# Side-chain substitutions in a minibinder against Drosophila CG18661

A phenylalanine in a loop near the N terminus marked the binding site on the target, the UPF0585 protein CG18661 of Drosophila melanogaster. The starting design was a 79-residue minibinder.

Target sequence: MSLTKRLLHIHPRCSFSKRSHPSADRNSQPISEALLSQVDKTTENLQLLEIASGSGQHAGFLAPLLPNITFQPTEYERNQFGSIAAYAGDCPTRNIRPPFHVDITRDPGDWEAPPAPASYDYMFNSNMMHISPWSCSIGLFRAAGQLLKKGGRMFTYGPYAQDGILVPQSNVDFDRSLRQRDASWGVRDIKDLKVLAAENGLQLEKLVKMPSNNKFLTWLKL

Starting binder: DEELDDEFFDELFSKYPFDEEFQEDMKEILKYLFVLKKNYKGLSEEDKKEYKEFLRNMYKFFKFMGYDEMIKFLKKFIV

Computed backbone of the complex, before any changes:
């Protein structure tokens, strides 16, 4: 066993290497296509806040394609920061900022590094809402309402139900398995997310069907 | 200072928002790396290469995050 493996086998929380997840490998290209079609690619110094960045794999894939946008990763789990930093360090355009801790259930003014209100042109969240309590979805839309500029957009990626209908059967089975692991988890319905959006000055602008029965949703800040 | 005890690490880590689990792992890694540094000439060529790479990755992380006191401390590990 290599020296690095011996160290990380015993102390996995101090990994400083990139972590890759198969789901992010599969969805990075479709996400980039959807996002690139909807963002300003030419105005300099635009700001994008990512909630629940995980390993930083999406930021690492997207940021080089959008050198005019500064990516701000965030994560609840600080043990992800080493991986996020590794992706940021390999980014040739150097437009990924150091991550900071975010508990999305807290008001943005109470975060460790509270952003200025209306300071972001874009927000992005991938695969959080169904593997977290509803309070995290509430918090996400509250943060979007406070932190997005007027005319800014939040993009959310994952599986979603529509008007009480969840398709296909594999998503239904997935939803059931999530609820069995934690009763507060589950695939969210766009109908319910629209209520959260309206309460925070956002509206659903676009829905793009994605591979693997997922959706890419665009929420416009009014 | 040559003594890398719990009080030293507690003082060093207190400057940063490290949680307890991260601090525990970091402390154990640094103690082990210091042992390797002291015995560097006796390491295999592969272990020497991996020591330097691990240290470089730690340096890159601390530099990217702005953890200047951790960077100053890592200088003790340079071979």
């Amino acid at each position: 066993m290599s020296l690095t493996k011996r160290l990380l086998h015993i102390h996995p929380r101090c990994s400083f290497s990139k972590r890759s997840h198969p789901s992010a490998d599969r969805n990075s290209q479709p996400i980039s296509e959807a996002l690139l079609s909807q963002v300003d690619k030419t105005t300099e110094n635009l700001q994008l806040l990512e909630i629940a960045s995980g390993s930083g794999q999406h930021a690492g894939f997207l940021a080089p394609l959008l050198p005019n946008i500064t990516f701000q990763p965030t994560e609840y789990e600080r043990n992800q920061f080493g991986s996020i930093a590794a992706y940021a360090g390999d980014c040739p355009t150097r437009n990924i900022r150091p991550p900071f801790h975010v508990d999305i259930t807290r008001d943005p003014g109470d975060w460790e590094a509270p952003p200025a209100p209306a300071s972001y042109d874009y927000m992005f969240n991938s695969n959080m809402m169904h593997i977290s309590p509803w309070s995290c979805s509430i918090g996400l839309f509250r943060a979007a309402g406070q932190l997005l500029k007027k005319g800014g957009r939040m993009f959310t990626y994952g599986p979603y139900a529509q008007d009480g209908i969840l398709v296909p059967q594999s998503n239904v089975d997935f939803d059931r398995s999530l609820r069995q692991r934690d009763a507060s988890w589950g695939v969210r319905d766009i109908k319910d997310l629209k209520v959260l959006a309206a309460e925070n000055g956002l509206q659903l602008e676009k829905l793009v069907k994605m591979p693997s029965n997922n959706k890419f949703l665009t929420w416009l800040k009014l | 200072d040559e003594e890398l005890d719990d009080e030293f690490f507690d003082e060093l880590f207190s400057k940063y928002p490290f949680d307890e689990e991260f601090q525990e792992d970091m402390k154990e890694i640094l103690k082990y790396l210091f042992v390797l540094k002291k015995n560097y000439k006796g390491l295999s060529e592969e272990d020497k290469k991996e020591y330097k790479e691990f240290l470089r990755n730690m340096y890159k992380f601390f530099k990217f995050m702005g953890y200047d006191e951790m960077i100053k401390f890592l200088k003790k590990f340079i071979v």

All structures and changes in binding described here were predicted by a computational model, not measured.

That phenylalanine, target Phe16, lay against binder Met26 in helix 2 and Phe54, Met58 and Phe61 in helix 3. Each step altered the parent sequence, meaning the best design up to that point. Substitutions always refer to the binder.

## 1. Asp25Ser

Asp25Ser, in helix 2, was computed to be strongly favorable. The aspartate had formed a salt bridge and a backbone hydrogen bond with target Arg13. Serine gave these up, kept a hydrogen bond to target His11 and touched Cys14, while binder Phe22 settled against target Arg78 and Asn79. Desolvating the carboxylate may have cost more than its salt bridge returned. This variant became the parent sequence.

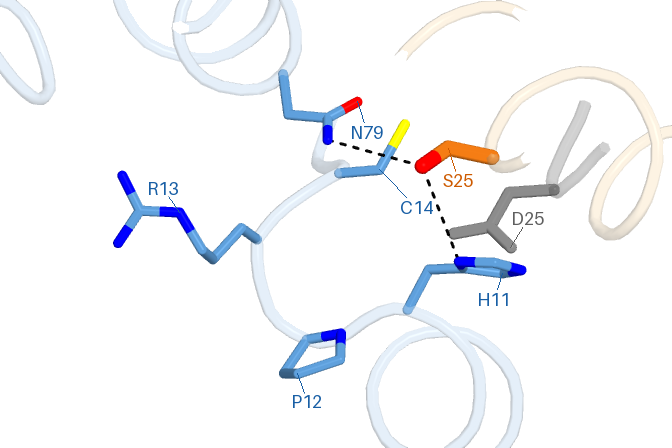
Asp25Ser near target His11, Arg13, Cys14 and Asn79, with the old side chain gray, the new one orange and target residues blue. Dashes in these pictures mark polar contacts in a single prediction; the description keeps to bonds found in a majority of the models.

## 2. Phe22Thr

With Phe22Thr in helix 2, the design was far less likely to bind, by the model. The ring had rested on target Arg78 and Asn79, whereas threonine, presumably too short, found no lasting contact. The backbone of binder Pro17 also lost its hydrogen bond to target Arg78.

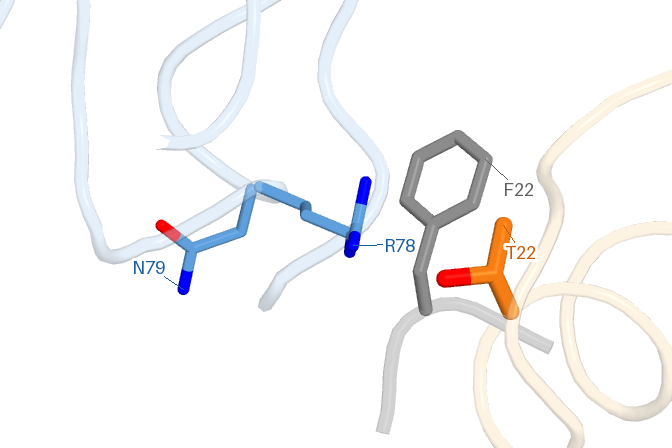
Phe22Thr beside target Arg78 and Asn79.

## 3. Phe54Tyr and Asn57Leu

Two helix 3 substitutions, Phe54Tyr and Asn57Leu, were together computed to be highly unfavorable. Tyrosine retained packing against target Leu7 and Phe16 and added a hydrogen bond to the Cys14 backbone. Leucine, however, only grazed target Phe16, where asparagine had packed, and binder Phe22 left target Arg78 and Asn79.

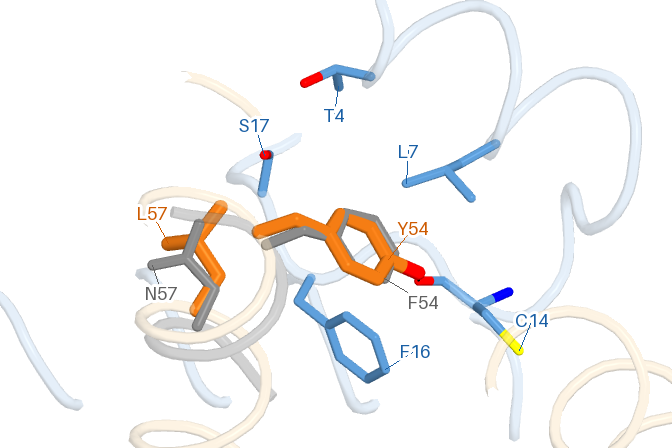
Phe54Tyr and Asn57Leu with target Leu7, Cys14, Phe16 and Ser17.

## 4. Glu50Leu and Phe54Arg

By the model, Glu50Leu with Phe54Arg made binding less likely. In helix 3, the glutamate had hydrogen-bonded to the backbone of target Leu3 and Thr4, which a leucine side chain cannot do. Arginine abandoned the ring's nonpolar contacts with target Leu7 and Phe16. The binder shifted, and both new residues met target Leu8.

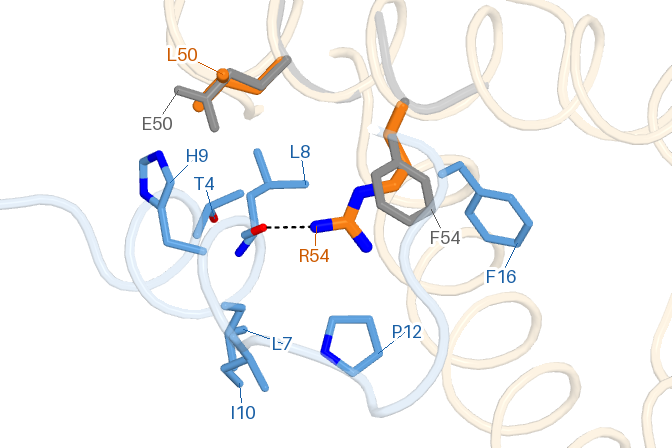
Glu50Leu and Phe54Arg with target Thr4, Leu7, Leu8 and Phe16.

## 5. Tyr32Glu and Asn57Leu

Combining Tyr32Glu in helix 2 with Asn57Leu was computed to be very unfavorable. Tyrosine had covered target Leu3 and Leu7 and hydrogen-bonded to Arg6, but glutamate kept only Leu7. Binder Leu57 again made scant contact with target Phe16. Either the charge beside nonpolar residues or the looser packing could have been responsible.

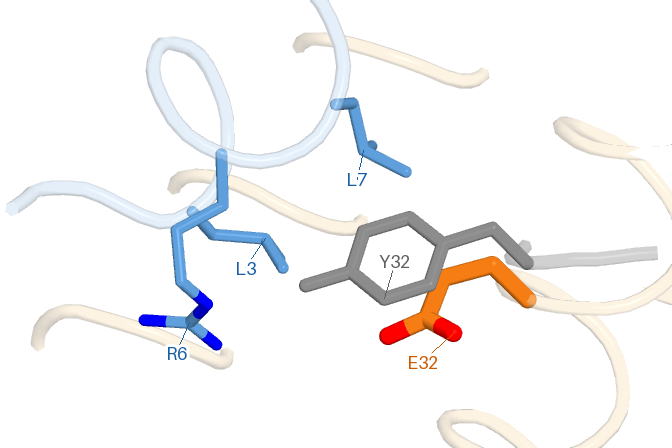
Tyr32Glu beside target Leu3, Arg6 and Leu7.

## 6. Ile29Tyr

Ile29Tyr, in helix 2, was computed to be roughly neutral and was not retained. Contact with target Cys14 gave way to packing against Leu7, His11 and Phe16. Binder Phe54 meanwhile lost target Phe16, so the larger side chain may simply have redistributed the packing.

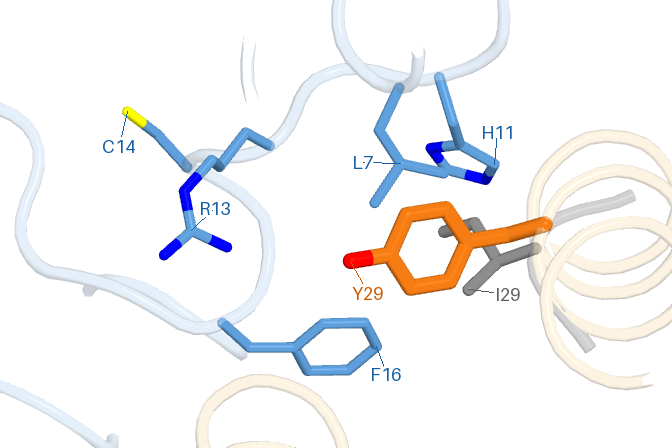
Ile29Tyr among target Leu7, His11, Cys14 and Phe16.

## 7. Ser25Leu

Ser25Leu left the design about as likely to bind, by the model, and serine stayed. Leucine also lay against target His11 and Cys14, while binder Glu28 took over hydrogen bonding to that histidine. Serine's earlier benefit therefore seemed to owe more to removing aspartate than to adding a hydroxyl.

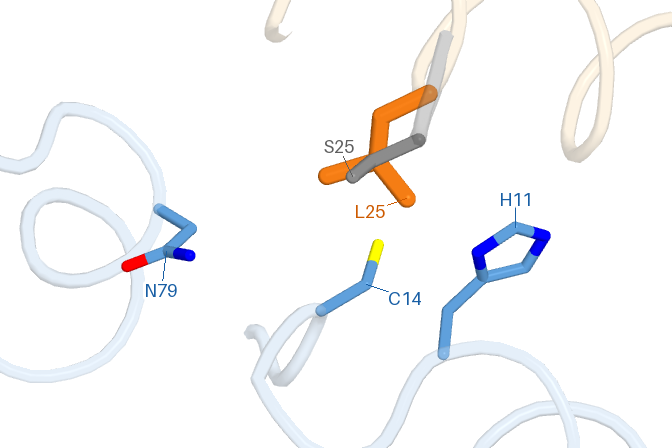
Ser25Leu with target His11, Cys14 and Asn79.

## 8. Phe22Gln and Met58Trp

The computed effect of Phe22Gln with Met58Trp was about neutral, leaving the parent sequence unchanged. Glutamine kept contact with target Asn79 but not Arg78. Tryptophan, like methionine, lay against target Phe16, and it added a hydrogen bond to the Cys14 backbone. A gain may have offset a loss, although neither substitution was tested alone.

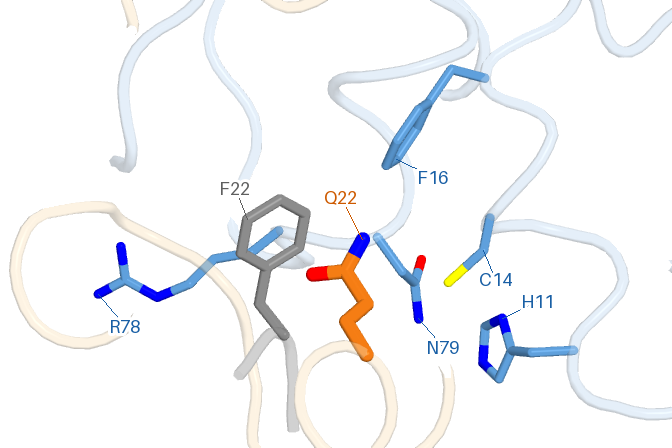
Phe22Gln with target His11, Cys14, Phe16, Arg78 and Asn79.

## 9. Met26Leu and Phe61Tyr

Met26Leu and Phe61Tyr made the design much less likely to bind, by the model. Binder position 26 moved from target Phe16 to Cys14. The ring at binder position 61 kept target Phe16, Gly82 and Ala85 but lost Phe81, perhaps because a hydroxyl suited this nonpolar patch poorly. Binder Phe22 also parted from target Arg78 and Asn79.

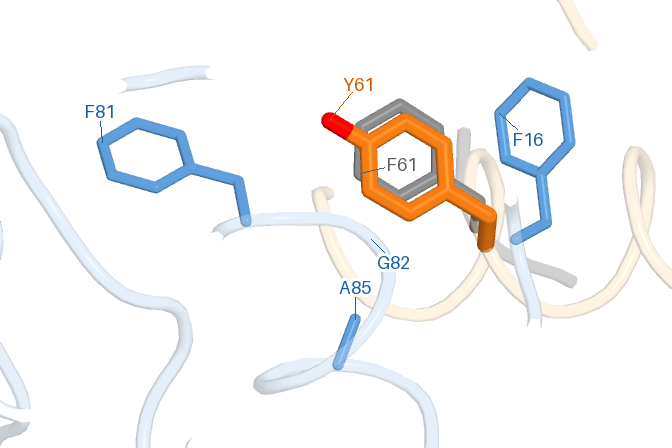
Phe61Tyr against target Phe16, Phe81, Gly82 and Ala85.

## 10. Met26Leu

Alone, Met26Leu was computed to be unfavorable. Branched leucine merely brushed target His11 and Phe16, apparently lacking methionine's flexible reach to the ring, and binder Phe22 again lost both partners. The smaller penalty suggested that Phe61Tyr had contributed to the previous result.

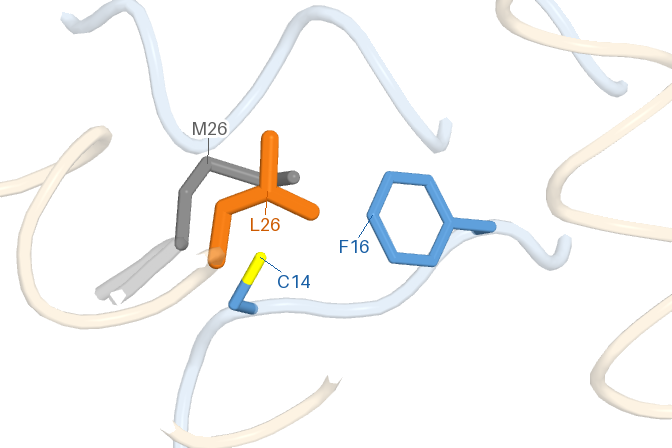
Met26Leu beside target Cys14 and Phe16.

## 11. Tyr32Ala and Phe61Tyr

Binding was less likely, by the model, after Tyr32Ala and Phe61Tyr. Alanine retained target Leu7 but lost Leu3 and Arg6. Binder Tyr61 kept all the phenylalanine's partners, so its own contacts revealed no cost, while binder Phe22 withdrew from target Arg78 and Asn79.

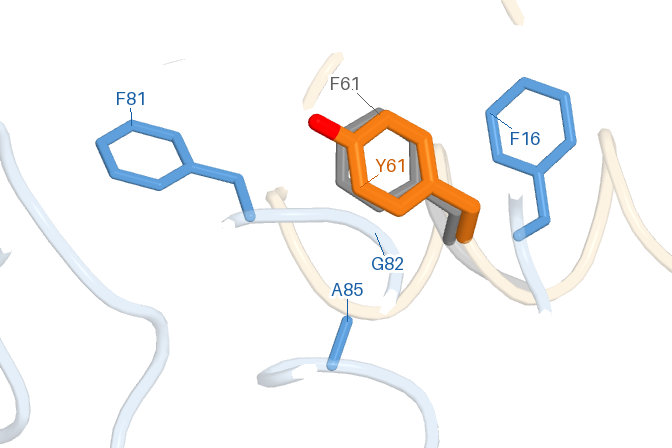
Phe61Tyr with target Phe16, Phe81, Gly82 and Ala85.

## 12. Ser25Glu and Ile29Phe

Ser25Glu paired with Ile29Phe was computed to be unfavorable. Glutamate restored the salt bridge to target Arg13, and phenylalanine extended packing from target Cys14 to Leu7 and His11. Binder Phe22 exchanged target Arg78 and Asn79 for Arg13. The resemblance to the starting design implicated the acid, without clearing Ile29Phe.

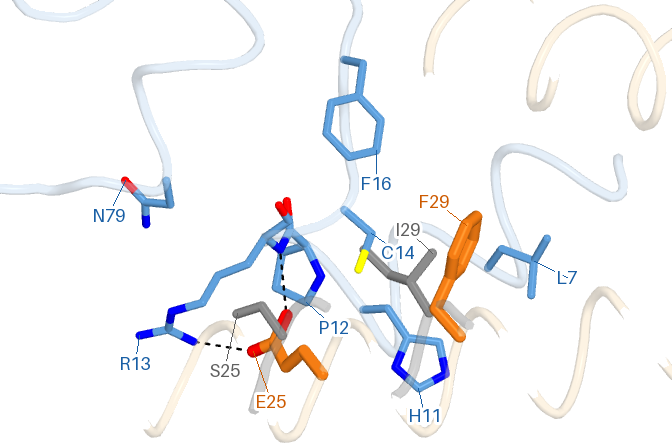
Ser25Glu and Ile29Phe with target Leu7, His11, Arg13 and Cys14.

## 13. Pro17Asn

Pro17Asn, in the loop before helix 2, made the design slightly more likely to bind, by the model, and was carried forward. The backbone hydrogen bond to target Arg78 persisted, while packing against target Glu112 lapsed. These contacts did not explain the gain.

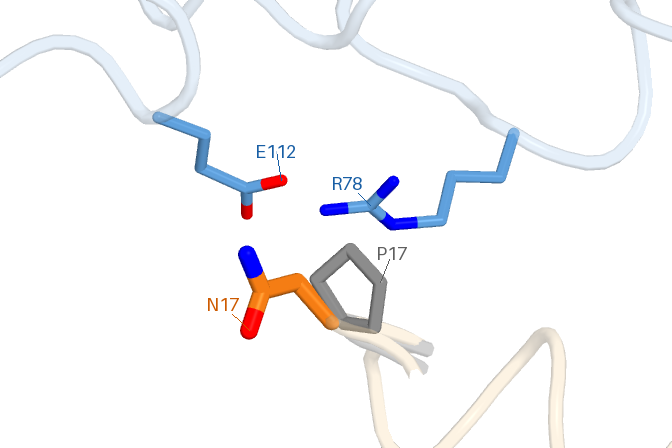
Pro17Asn beside target Arg78 and Glu112.

## 14. Leu36Tyr and Lys60Arg

Leu36Tyr in helix 2 and Lys60Arg in helix 3 were jointly computed to be slightly favorable. Tyrosine preserved contact with target Leu3 and hydrogen-bonded to target Arg6, which lost its polar links to binder Tyr32 and Asp47. Arginine formed a salt bridge with target Asp90, where lysine had lacked a stable partner. Both entered the parent sequence, their separate contributions unresolved.

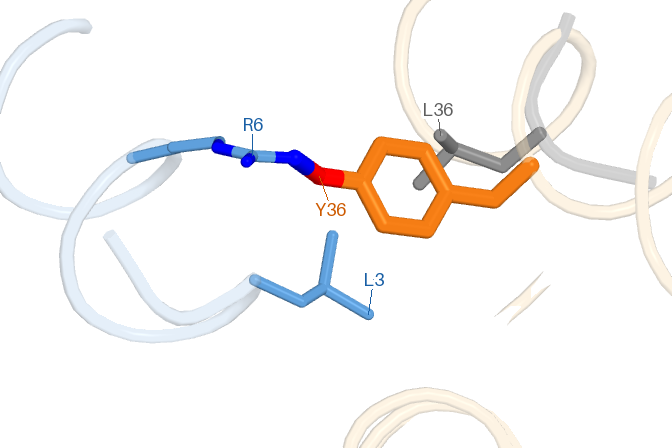
Leu36Tyr with target Leu3 and Arg6.

## 15. Phe18Glu

The loop substitution Phe18Glu was computed to be strongly unfavorable. Phenylalanine had only skimmed target Arg78, yet with glutamate the binder could not be placed reliably. So slight a contact did not account for this, and the ring may instead have supported the binder's own fold.

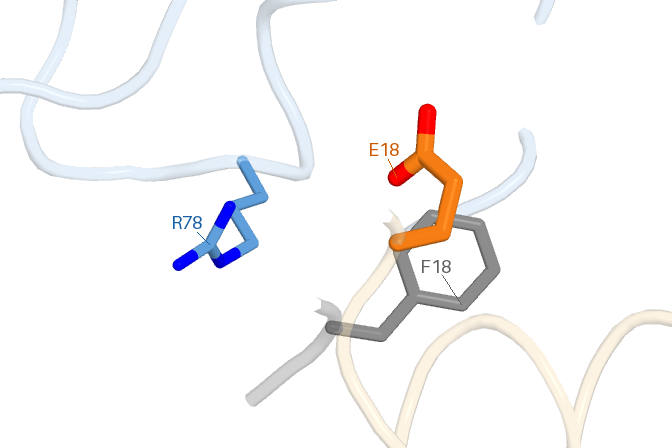
Phe18Glu near target Arg78.

## 16. Phe22Tyr and Tyr36Asn

A variant carrying Phe22Tyr and Tyr36Asn was less likely to bind, by the model. The new tyrosine kept target Arg78 but traded Asn79 for Cys14. Asparagine still touched target Leu3 but lost the hydrogen bond to Arg6, probably for lack of reach. Binder Met26 also came away from target Phe16.

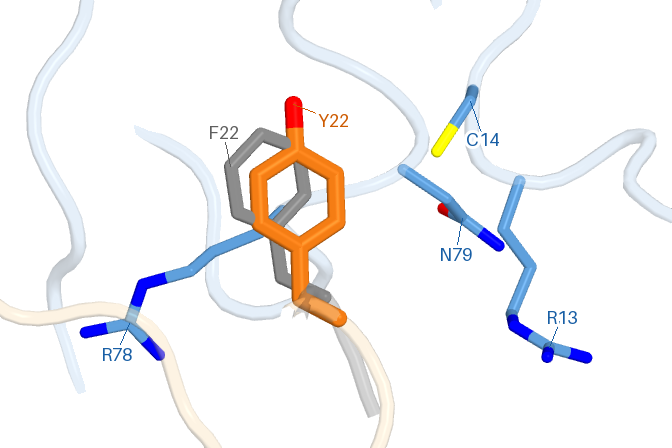
Phe22Tyr among target Arg13, Cys14, Arg78 and Asn79.

## 17. Tyr32Ala

Tyr32Ala, now alone, was computed to be essentially neutral and was not adopted. Broad packing against target Leu3, Arg6, Leu7 and Ile10 shrank to glancing contact with the last two, and binder Arg60 lost its salt bridge. Binder Tyr36 reached target Leu7 and may have compensated.

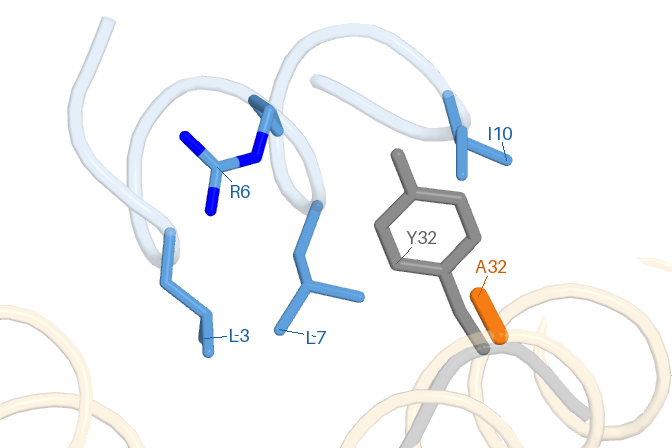
Tyr32Ala with target Leu3, Arg6, Leu7 and Ile10.

## 18. Arg60Tyr

By the model, Arg60Tyr probably made binding less likely, and arginine stayed. The salt bridge to target Asp90 gave way to packing against target Ala85 and Gly89 and a hydrogen bond to the Gly89 backbone. These may not have repaid the lost charge pair, or binder Tyr32's lost packing against target Arg6 and Ile10.

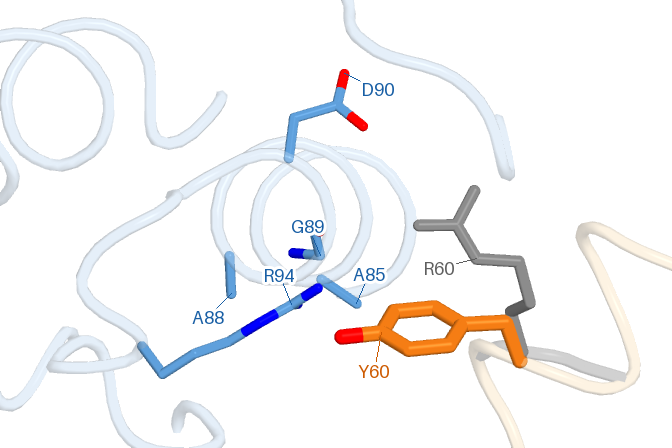
Arg60Tyr near target Ala85, Gly89 and Asp90.

## The resulting design and the target's preferences

The best design carried Pro17Asn, Asp25Ser, Leu36Tyr and Lys60Arg. By the model it was far more likely to bind than the starting design, and its interface was predicted with moderate confidence.

Final binder: DEELDDEFFDELFSKYNFDEEFQESMKEILKYLFVYKKNYKGLSEEDKKEYKEFLRNMYRFFKFMGYDEMIKFLKKFIV

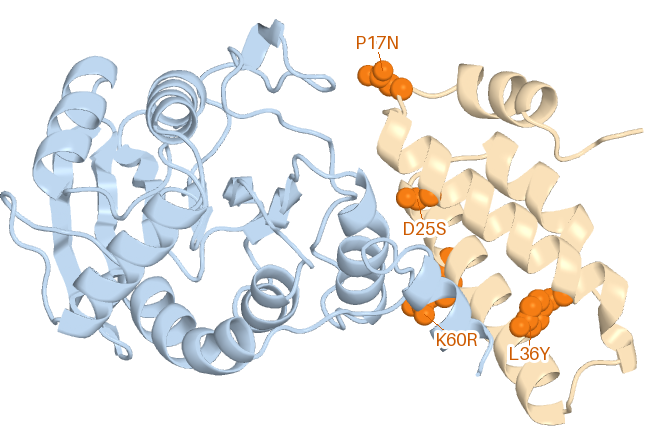
The final complex, with the target pale blue, the binder pale orange and side chains differing from the start as orange spheres.

The predictions favored a nonpolar enclosure for target Phe16, built from binder Met26, Phe54, Met58 and Phe61, with Asn57 alongside. They also favored binder Phe22 against target Arg78 and Asn79, and an uncharged residue, serine or leucine, at binder position 25. At the target's N-terminal helix, the preferred binder offered Glu50 to the backbone and Tyr36 to Leu3 and Arg6, while binder Arg60 probably helped opposite target Asp90. Binder position 29 tolerated tyrosine, and position 32 tolerated alanine with Tyr36 present.

The predictions argued against aspartate at binder position 25, glutamate at 18, threonine at 22 and leucine at 26. Less certainly, because they appeared only in pairs, they disfavored glutamate at 25, tyrosine or arginine at 54, leucine at 57 and tyrosine at 61. Preserving the packing around target Phe16, Arg78 and Asn79 generally appeared to matter more than adding a polar contact.